The starting design is an antibody Fv set against a largely helical site on an archaeal TfoX N-terminal domain-containing protein. Every structure and outcome here is computed, and none rests on a binding measurement.

Target: MKWYNEELTSKLRESLEKEIIGWYKVTSKKMLGCPCYLANGKMFAGLITKAVVITKLTEFEIIEIKKLHETKPFNVGGKTLKKWGCLPLDPIDLKSILPLIVKSYERALNKK

Starting design: VH: EVQLQQSGAELVRPGALVKLSCKASGFTFTEYSMHWVKQRPEQGLELIGWIDPDYGNTIYDPKFQDKASITADTSSNTAYLQLSSLTSEDTAVYYCARPTITALDYWGQGTTLTVSS VL: DIKMTQSPSSMSASLGESVTITCKASRDLYNYLSWYQQKPWKSPKTLIYYASRLFDGVPSRFSGSGSGQDYSLTISSLESDDTATYYCLQSPRSLLTFGSGTKLELK

The two are predicted to dock like this:
Amino acid sequence: MKWYNEELTSKLRESLEKEIIGWYKVTSKKMLGCPCYLANGKMFAGLITKAVVITKLTEFEIIEIKKLHETKPFNVGGKTLKKWGCLPLDPIDLKSILPLIVKSYERALNKK
Amino acid sequence: EVQLQQSGAELVRPGALVKLSCKASGFTFTEYSMHWVKQRPEQGLELIGWIDPDYGNTIYDPKFQDKASITADTSSNTAYLQLSSLTSEDTAVYYCARPTITALDYWGQGTTLTVSS
Amino acid sequence: DIKMTQSPSSMSASLGESVTITCKASRDLYNYLSWYQQKPWKSPKTLIYYASRLFDGVPSRFSGSGSGQDYSLTISSLESDDTATYYCLQSPRSLLTFGSGTKLELK
């Protein structure tokens, strides 16, 4: 199963990395072929084809995000990850979700 | 239904330490962060910081970094604000508030702290 | 750091008038802005979230508008109960910043 197509997603990835790669203690790696971004060694965001994945949210925040932005469920091993936000978006719209990415980053950065 | 019940008014001397509480009910405590907001007499609102009980992290506005300590007890659904080395500048009403992504949607009733020599 | 400029700092208006309070941010807030009403000796009450959405139980004579860096709260058909201080709040950053407040008095 291919989760990430670089050709279709490169502009989104470039926009995201332009914003976040220089943040304090941020590193990147690939997991299952997908770019993943870690703060202090803990994942806070990632990419799948044409979508940003945000990994340090609460179930309530996911419910609120659905009211404000297009989302789709994120399933791993047949289980929906209720605290992960999967947001399809065009690169030009990245900054509209940057506040969500910042919140996830700060939770990852400060998690012991 | 959603309620944030704060501890009672405090009258303390300079240099003392105080711990204010905010007990939550009507929602799942660990699914929301808890913010603390300061309001000095006849002045605006300013963020002190917040705690995320689920992730166990705290964030402070830099000007409160050496003044405030925010903790939470998930077994009692209570957040705490501890203020140290009190001065007259700390005389204020202190609010706890529950955030959404876009707002602070529910506020406690406020706790008045008076620091008087 | 996001700077919030709220204006005016105070105003007087008559019953039944319409008033507008503005907040200008130093950068795009992406509609992550909310409005609050605070009466003397009371905690703030949420009026508007996500720039324009009414919080539950808030009368429709309150409305929010704006985008980008410029946001407004409009109160139509002012009532005596609207005497209060109004604040905006930006929330795209985890360190939230309040506007300085607008004190509204009815003549």

Numbering runs sequentially along each chain. Antibody residues are marked heavy or light, and unmarked residues belong to the target. The heavy chain lies over K56 to E64 and forms salt bridges with K83 and R107, while the light chain covers K67 to H69, K95, S96 and P99 and reaches E106. Each mutant is built on, and compared with, the best design so far, called the template.

What does light Y50R do? This CDR-L2 tyrosine rests against L68. The substitution is predicted to be deleterious, and the template stays. No reliable binding mode emerges, so new contacts are unknown, but a flexible, charged arginine is probably a poorer cover for leucine than an aromatic ring.

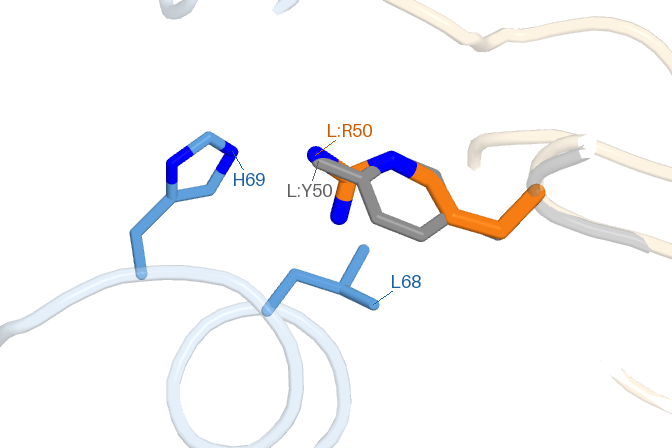
Light Y50R near L68 and H69, overlaid on the template's pose, with the old side chain gray, the new one orange and target residues blue. These views use one predicted model apiece and draw its polar contacts as dashes; the text goes by what most predictions agree on, which may be fewer bonds.

How does heavy T100E fare? The threonine, in CDR-H3, sits against E64. Glutamate is predicted to be deleterious and is dropped. The mutant cannot be placed on the target with confidence, plausibly because the new carboxylate repels E64.

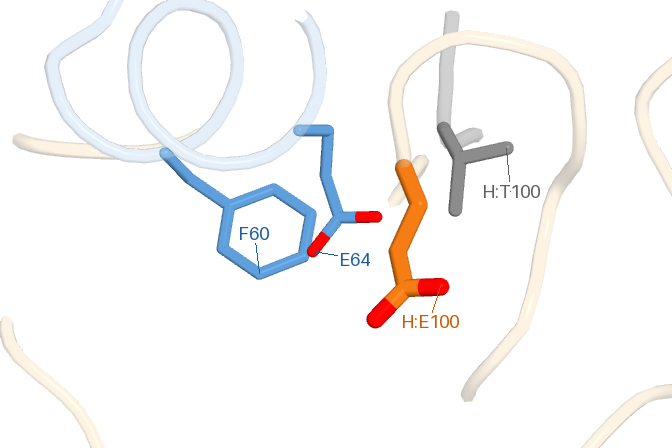
Heavy T100E with F60 and E64.

What happens with heavy D52N + light Y32S? Heavy D52 forms a salt bridge with R107, while light Y32 hydrogen-bonds to H69 and the S96 backbone and leans on P99. The pair is predicted to be deleterious, leaving the template unchanged. Its position on the target is uncertain. Losing the charge, the ring or both could be responsible.

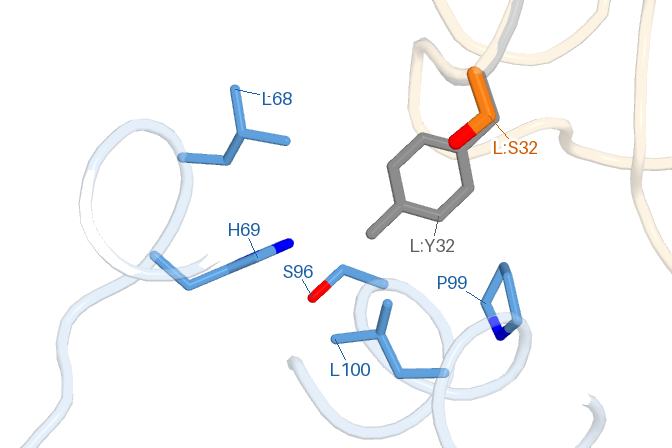
Light Y32S, overlaid on the template's pose, with L68, H69, S96, P99 and L100.

What is the effect of heavy I101F? This CDR-H3 isoleucine touches E61 and L100, and its backbone hydrogen-bonds to E64. The prediction is deleterious, so isoleucine stays. No dependable arrangement of the complex is found. Both residues are hydrophobic, which suggests that the larger, rigid ring fits the space poorly.

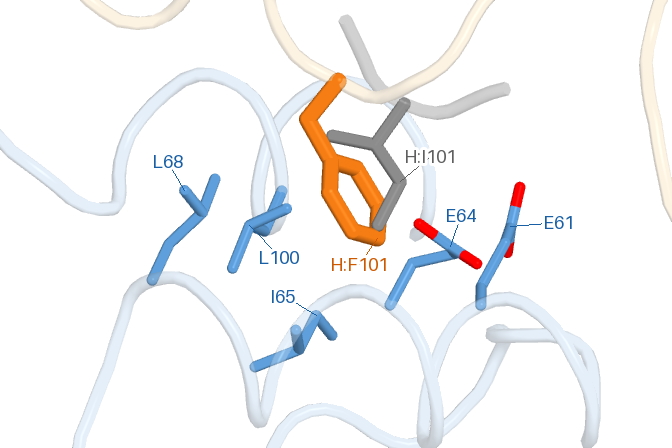
Heavy I101F among E61, E64, I65, L68 and L100.

How does heavy Y32F compare? The CDR-H1 tyrosine lies against F60. This substitution is predicted to be beneficial and enters the template. Phenylalanine keeps the same contact, so the contacts alone do not explain the gain. Perhaps a ring without a hydroxyl better suits its nonpolar neighbor.

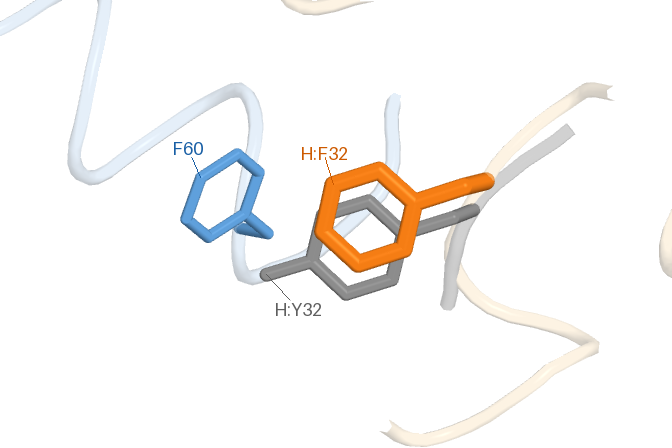
Heavy Y32F beside F60.

What comes of light P92F? In the template, this CDR-L3 proline only grazes P99. The substitution is predicted to be strongly beneficial and is carried forward. The ring lies across L98 and P99, probably burying hydrophobic surface that proline could not reach. Elsewhere, heavy E31 gains a hydrogen bond to the F60 backbone and light Y32 settles against S96, although light R27 comes near the similarly charged K95.

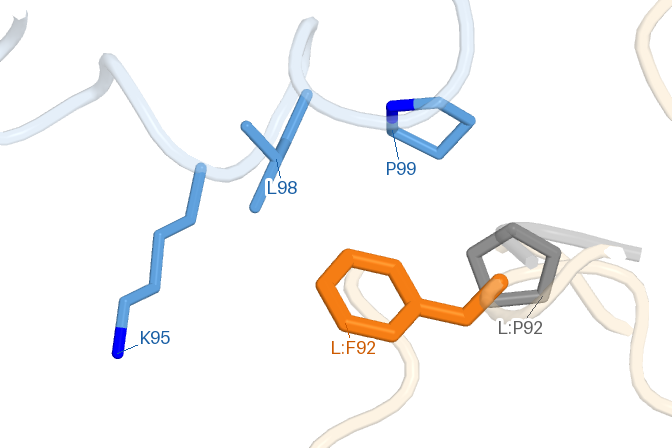
Light P92F with K95, L98 and P99.

What does heavy D52T + light F92I do? The aspartate pairs with R107, and the phenylalanine covers L98 and P99. Together the substitutions are predicted to be deleterious, and neither is kept. Threonine scarcely reaches R107, isoleucine retains P99 but loses L98, and the bond from heavy E31 to the F60 backbone disappears. Either substitution could account for the decline.

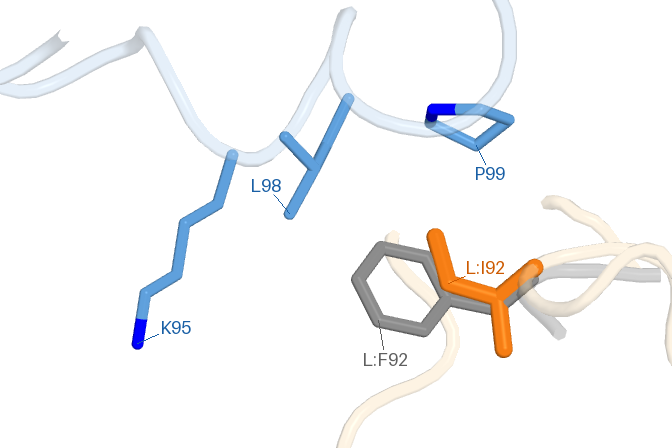
Light F92I with K95, L98 and P99.

How does heavy N57V turn out? This CDR-H2 asparagine rests on N110. Valine is predicted to be beneficial and joins the template. It touches the same residue, so the reason is unclear. A compact nonpolar group may be cheaper to bury than an amide with no hydrogen bond to the target.

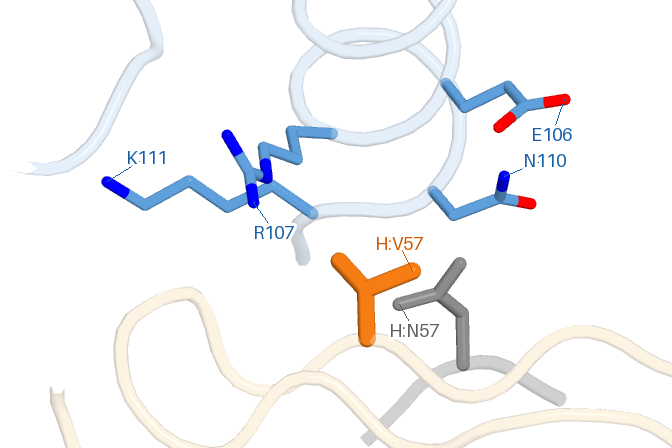
Heavy N57V near E106, R107, N110 and K111.

What follows from light R53Y? The arginine, in CDR-L2, hydrogen-bonds to the K67 backbone. The substitution is predicted to be neutral and is not adopted. Tyrosine gives up that bond and lies against L68 instead, apparently an even trade.

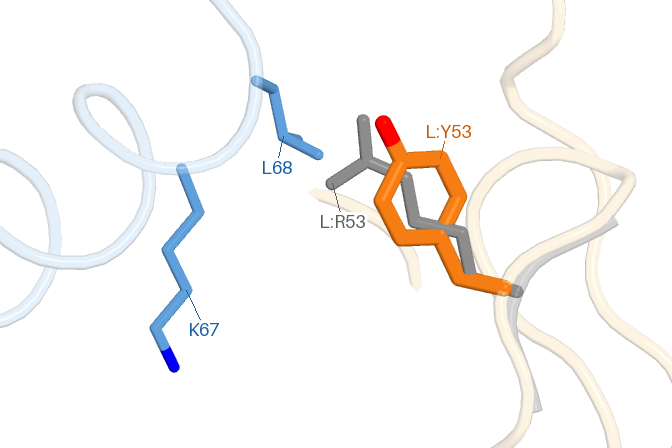
Light R53Y with K67 and L68.

What about light S52N? This CDR-L2 serine has no lasting contact with the target. The predicted effect is neutral, and serine remains. Asparagine makes no stable contact either, so the position probably contributes little to the interface.

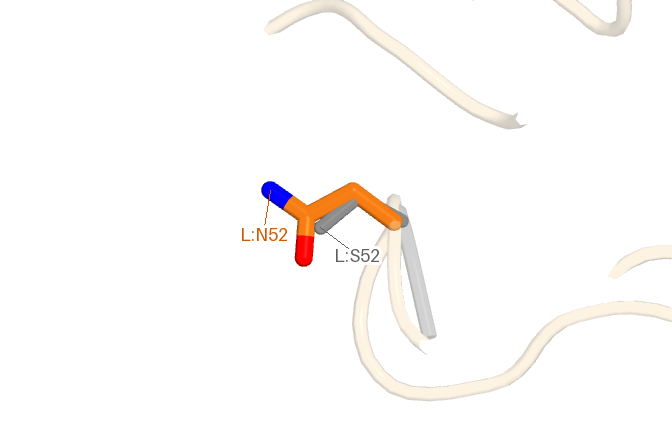
Light S52N, with no target residue close enough to draw.

How does heavy D54G + light R53Y fare? Heavy D54 forms a salt bridge with K83, and light R53 bonds to the K67 backbone. The combination is predicted to be beneficial, and both substitutions enter the template. Glycine makes no persistent contact, tyrosine again meets L68, and heavy E31 gains a hydrogen bond to the E59 backbone. Since light R53Y was neutral alone, the gain points to heavy D54G, by itself or together with the tyrosine. Glycine may let CDR-H2 settle more comfortably, outweighing the lost salt bridge.

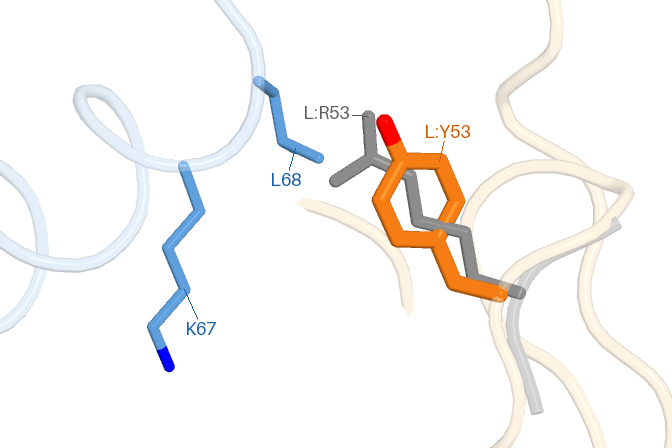
Light R53Y, from the double mutant, with K67 and L68.

What is the effect of heavy Y55D? This CDR-H2 tyrosine nestles against K56, L57 and R107 and hydrogen-bonds to the L57 backbone. Aspartate is predicted to be strongly deleterious and is discarded. Despite the positive charges nearby, it finds no lasting partner. Heavy T100 gains a hydrogen bond to E64, but heavy E31 loses its bonds to T58, E59 and F60. The ring seems to anchor this whole stretch in a way that a short acidic side chain cannot.

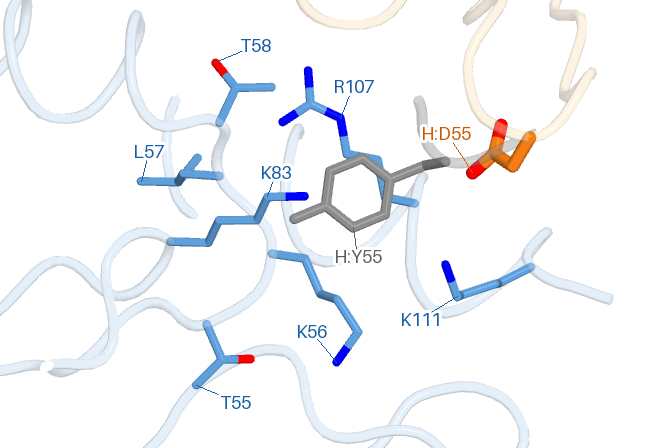
Heavy Y55D with T55 to T58, K83, R107 and K111.

What does light Y32S do on its own? The CDR-L1 tyrosine hydrogen-bonds to H69 and the S96 backbone and presses on S96 and P99. A strongly deleterious effect is predicted, so tyrosine stays. Serine keeps only the P99 contact. Light Y30 leaves S96 and heavy I101 leaves E64, while heavy V57 and heavy I59 meet K111 and N110, respectively. Serine is probably too short to bridge the site, letting the Fv shift.

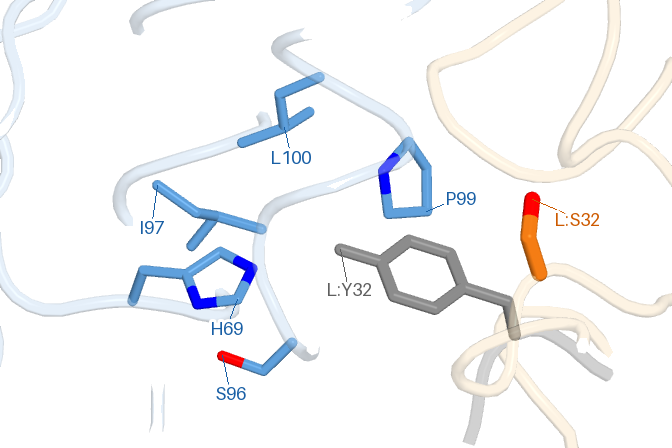
Light Y32S with H69, S96, I97, P99 and L100.

How does light Y32W compare? It replaces the same tyrosine, which spans H69, S96 and P99. This mutant is predicted to be neutral, and the template is retained. Tryptophan keeps the bond to the S96 backbone and the P99 contact, loses H69 and adds L100. Taken with serine, this suggests that a large ring able to donate a hydrogen bond matters more than the link to H69 itself.

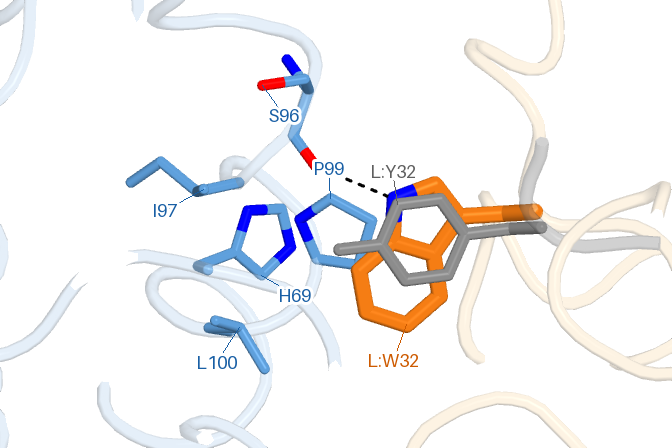
Light Y32W with H69, S96, I97, P99 and L100.

What happens with light Y30M + light F92I? Light Y30 lies on K95 and S96, and light F92 on L98 and P99. The pair is predicted to be deleterious and is not kept. Methionine preserves the tyrosine's contacts, whereas isoleucine loses L98 and only brushes P99. Light R27 moves away from K95, evidently without making up the difference. Light F92I is the likelier cause, having appeared in another deleterious pair, but it is never tested alone.

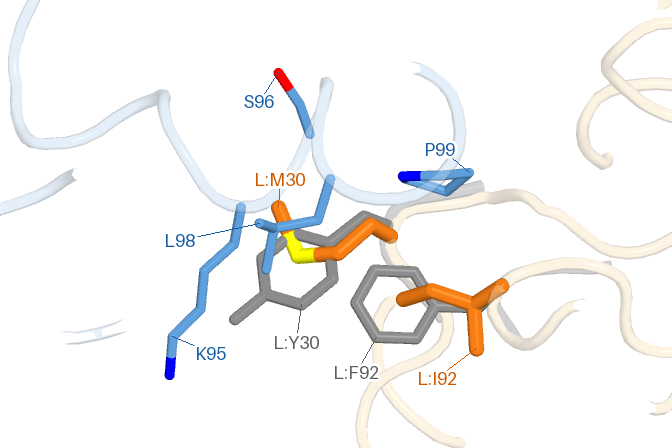
Light Y30M + light F92I with K95, S96, L98 and P99.

The best design overall carries heavy Y32F + heavy D54G + heavy N57V + light R53Y + light P92F. It is predicted to be far better than the start, with a confidently modelled interface.

Final design: VH: EVQLQQSGAELVRPGALVKLSCKASGFTFTEFSMHWVKQRPEQGLELIGWIDPGYGVTIYDPKFQDKASITADTSSNTAYLQLSSLTSEDTAVYYCARPTITALDYWGQGTTLTVSS VL: DIKMTQSPSSMSASLGESVTITCKASRDLYNYLSWYQQKPWKSPKTLIYYASYLFDGVPSRFSGSGSGQDYSLTISSLESDDTATYYCLQSFRSLLTFGSGTKLELK

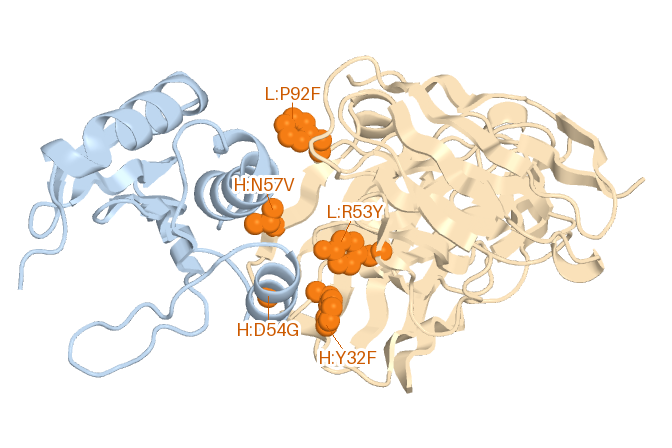
The final complex, with the target pale blue, the Fv pale orange and side chains that differ from the start as orange spheres.

For this target, the predictions favor aromatic rings at the main contact points: light F92 over L98 and P99, tyrosine or tryptophan at light 32 against S96 and P99, heavy Y55 against K56, L57 and R107, light Y50 on L68, and heavy F32 on F60. Branched aliphatic side chains suit heavy 101, among E61, E64, I65, L68 and L100, and heavy 57, beside R107 and N110.

The favored design also keeps the hydrogen bonds of heavy E31 with T58 to F60 and of light S94 with E106, along with the salt bridge from heavy D52 to R107, though none is tested in isolation. The salt bridge to K83 appears dispensable, and light 52 and 53 tolerate the alternatives tried. The predictions argue against short polar residues at heavy 55 or light 32, arginine at light 50, a bulky ring at heavy 101, and a negative charge at heavy 100, next to E64.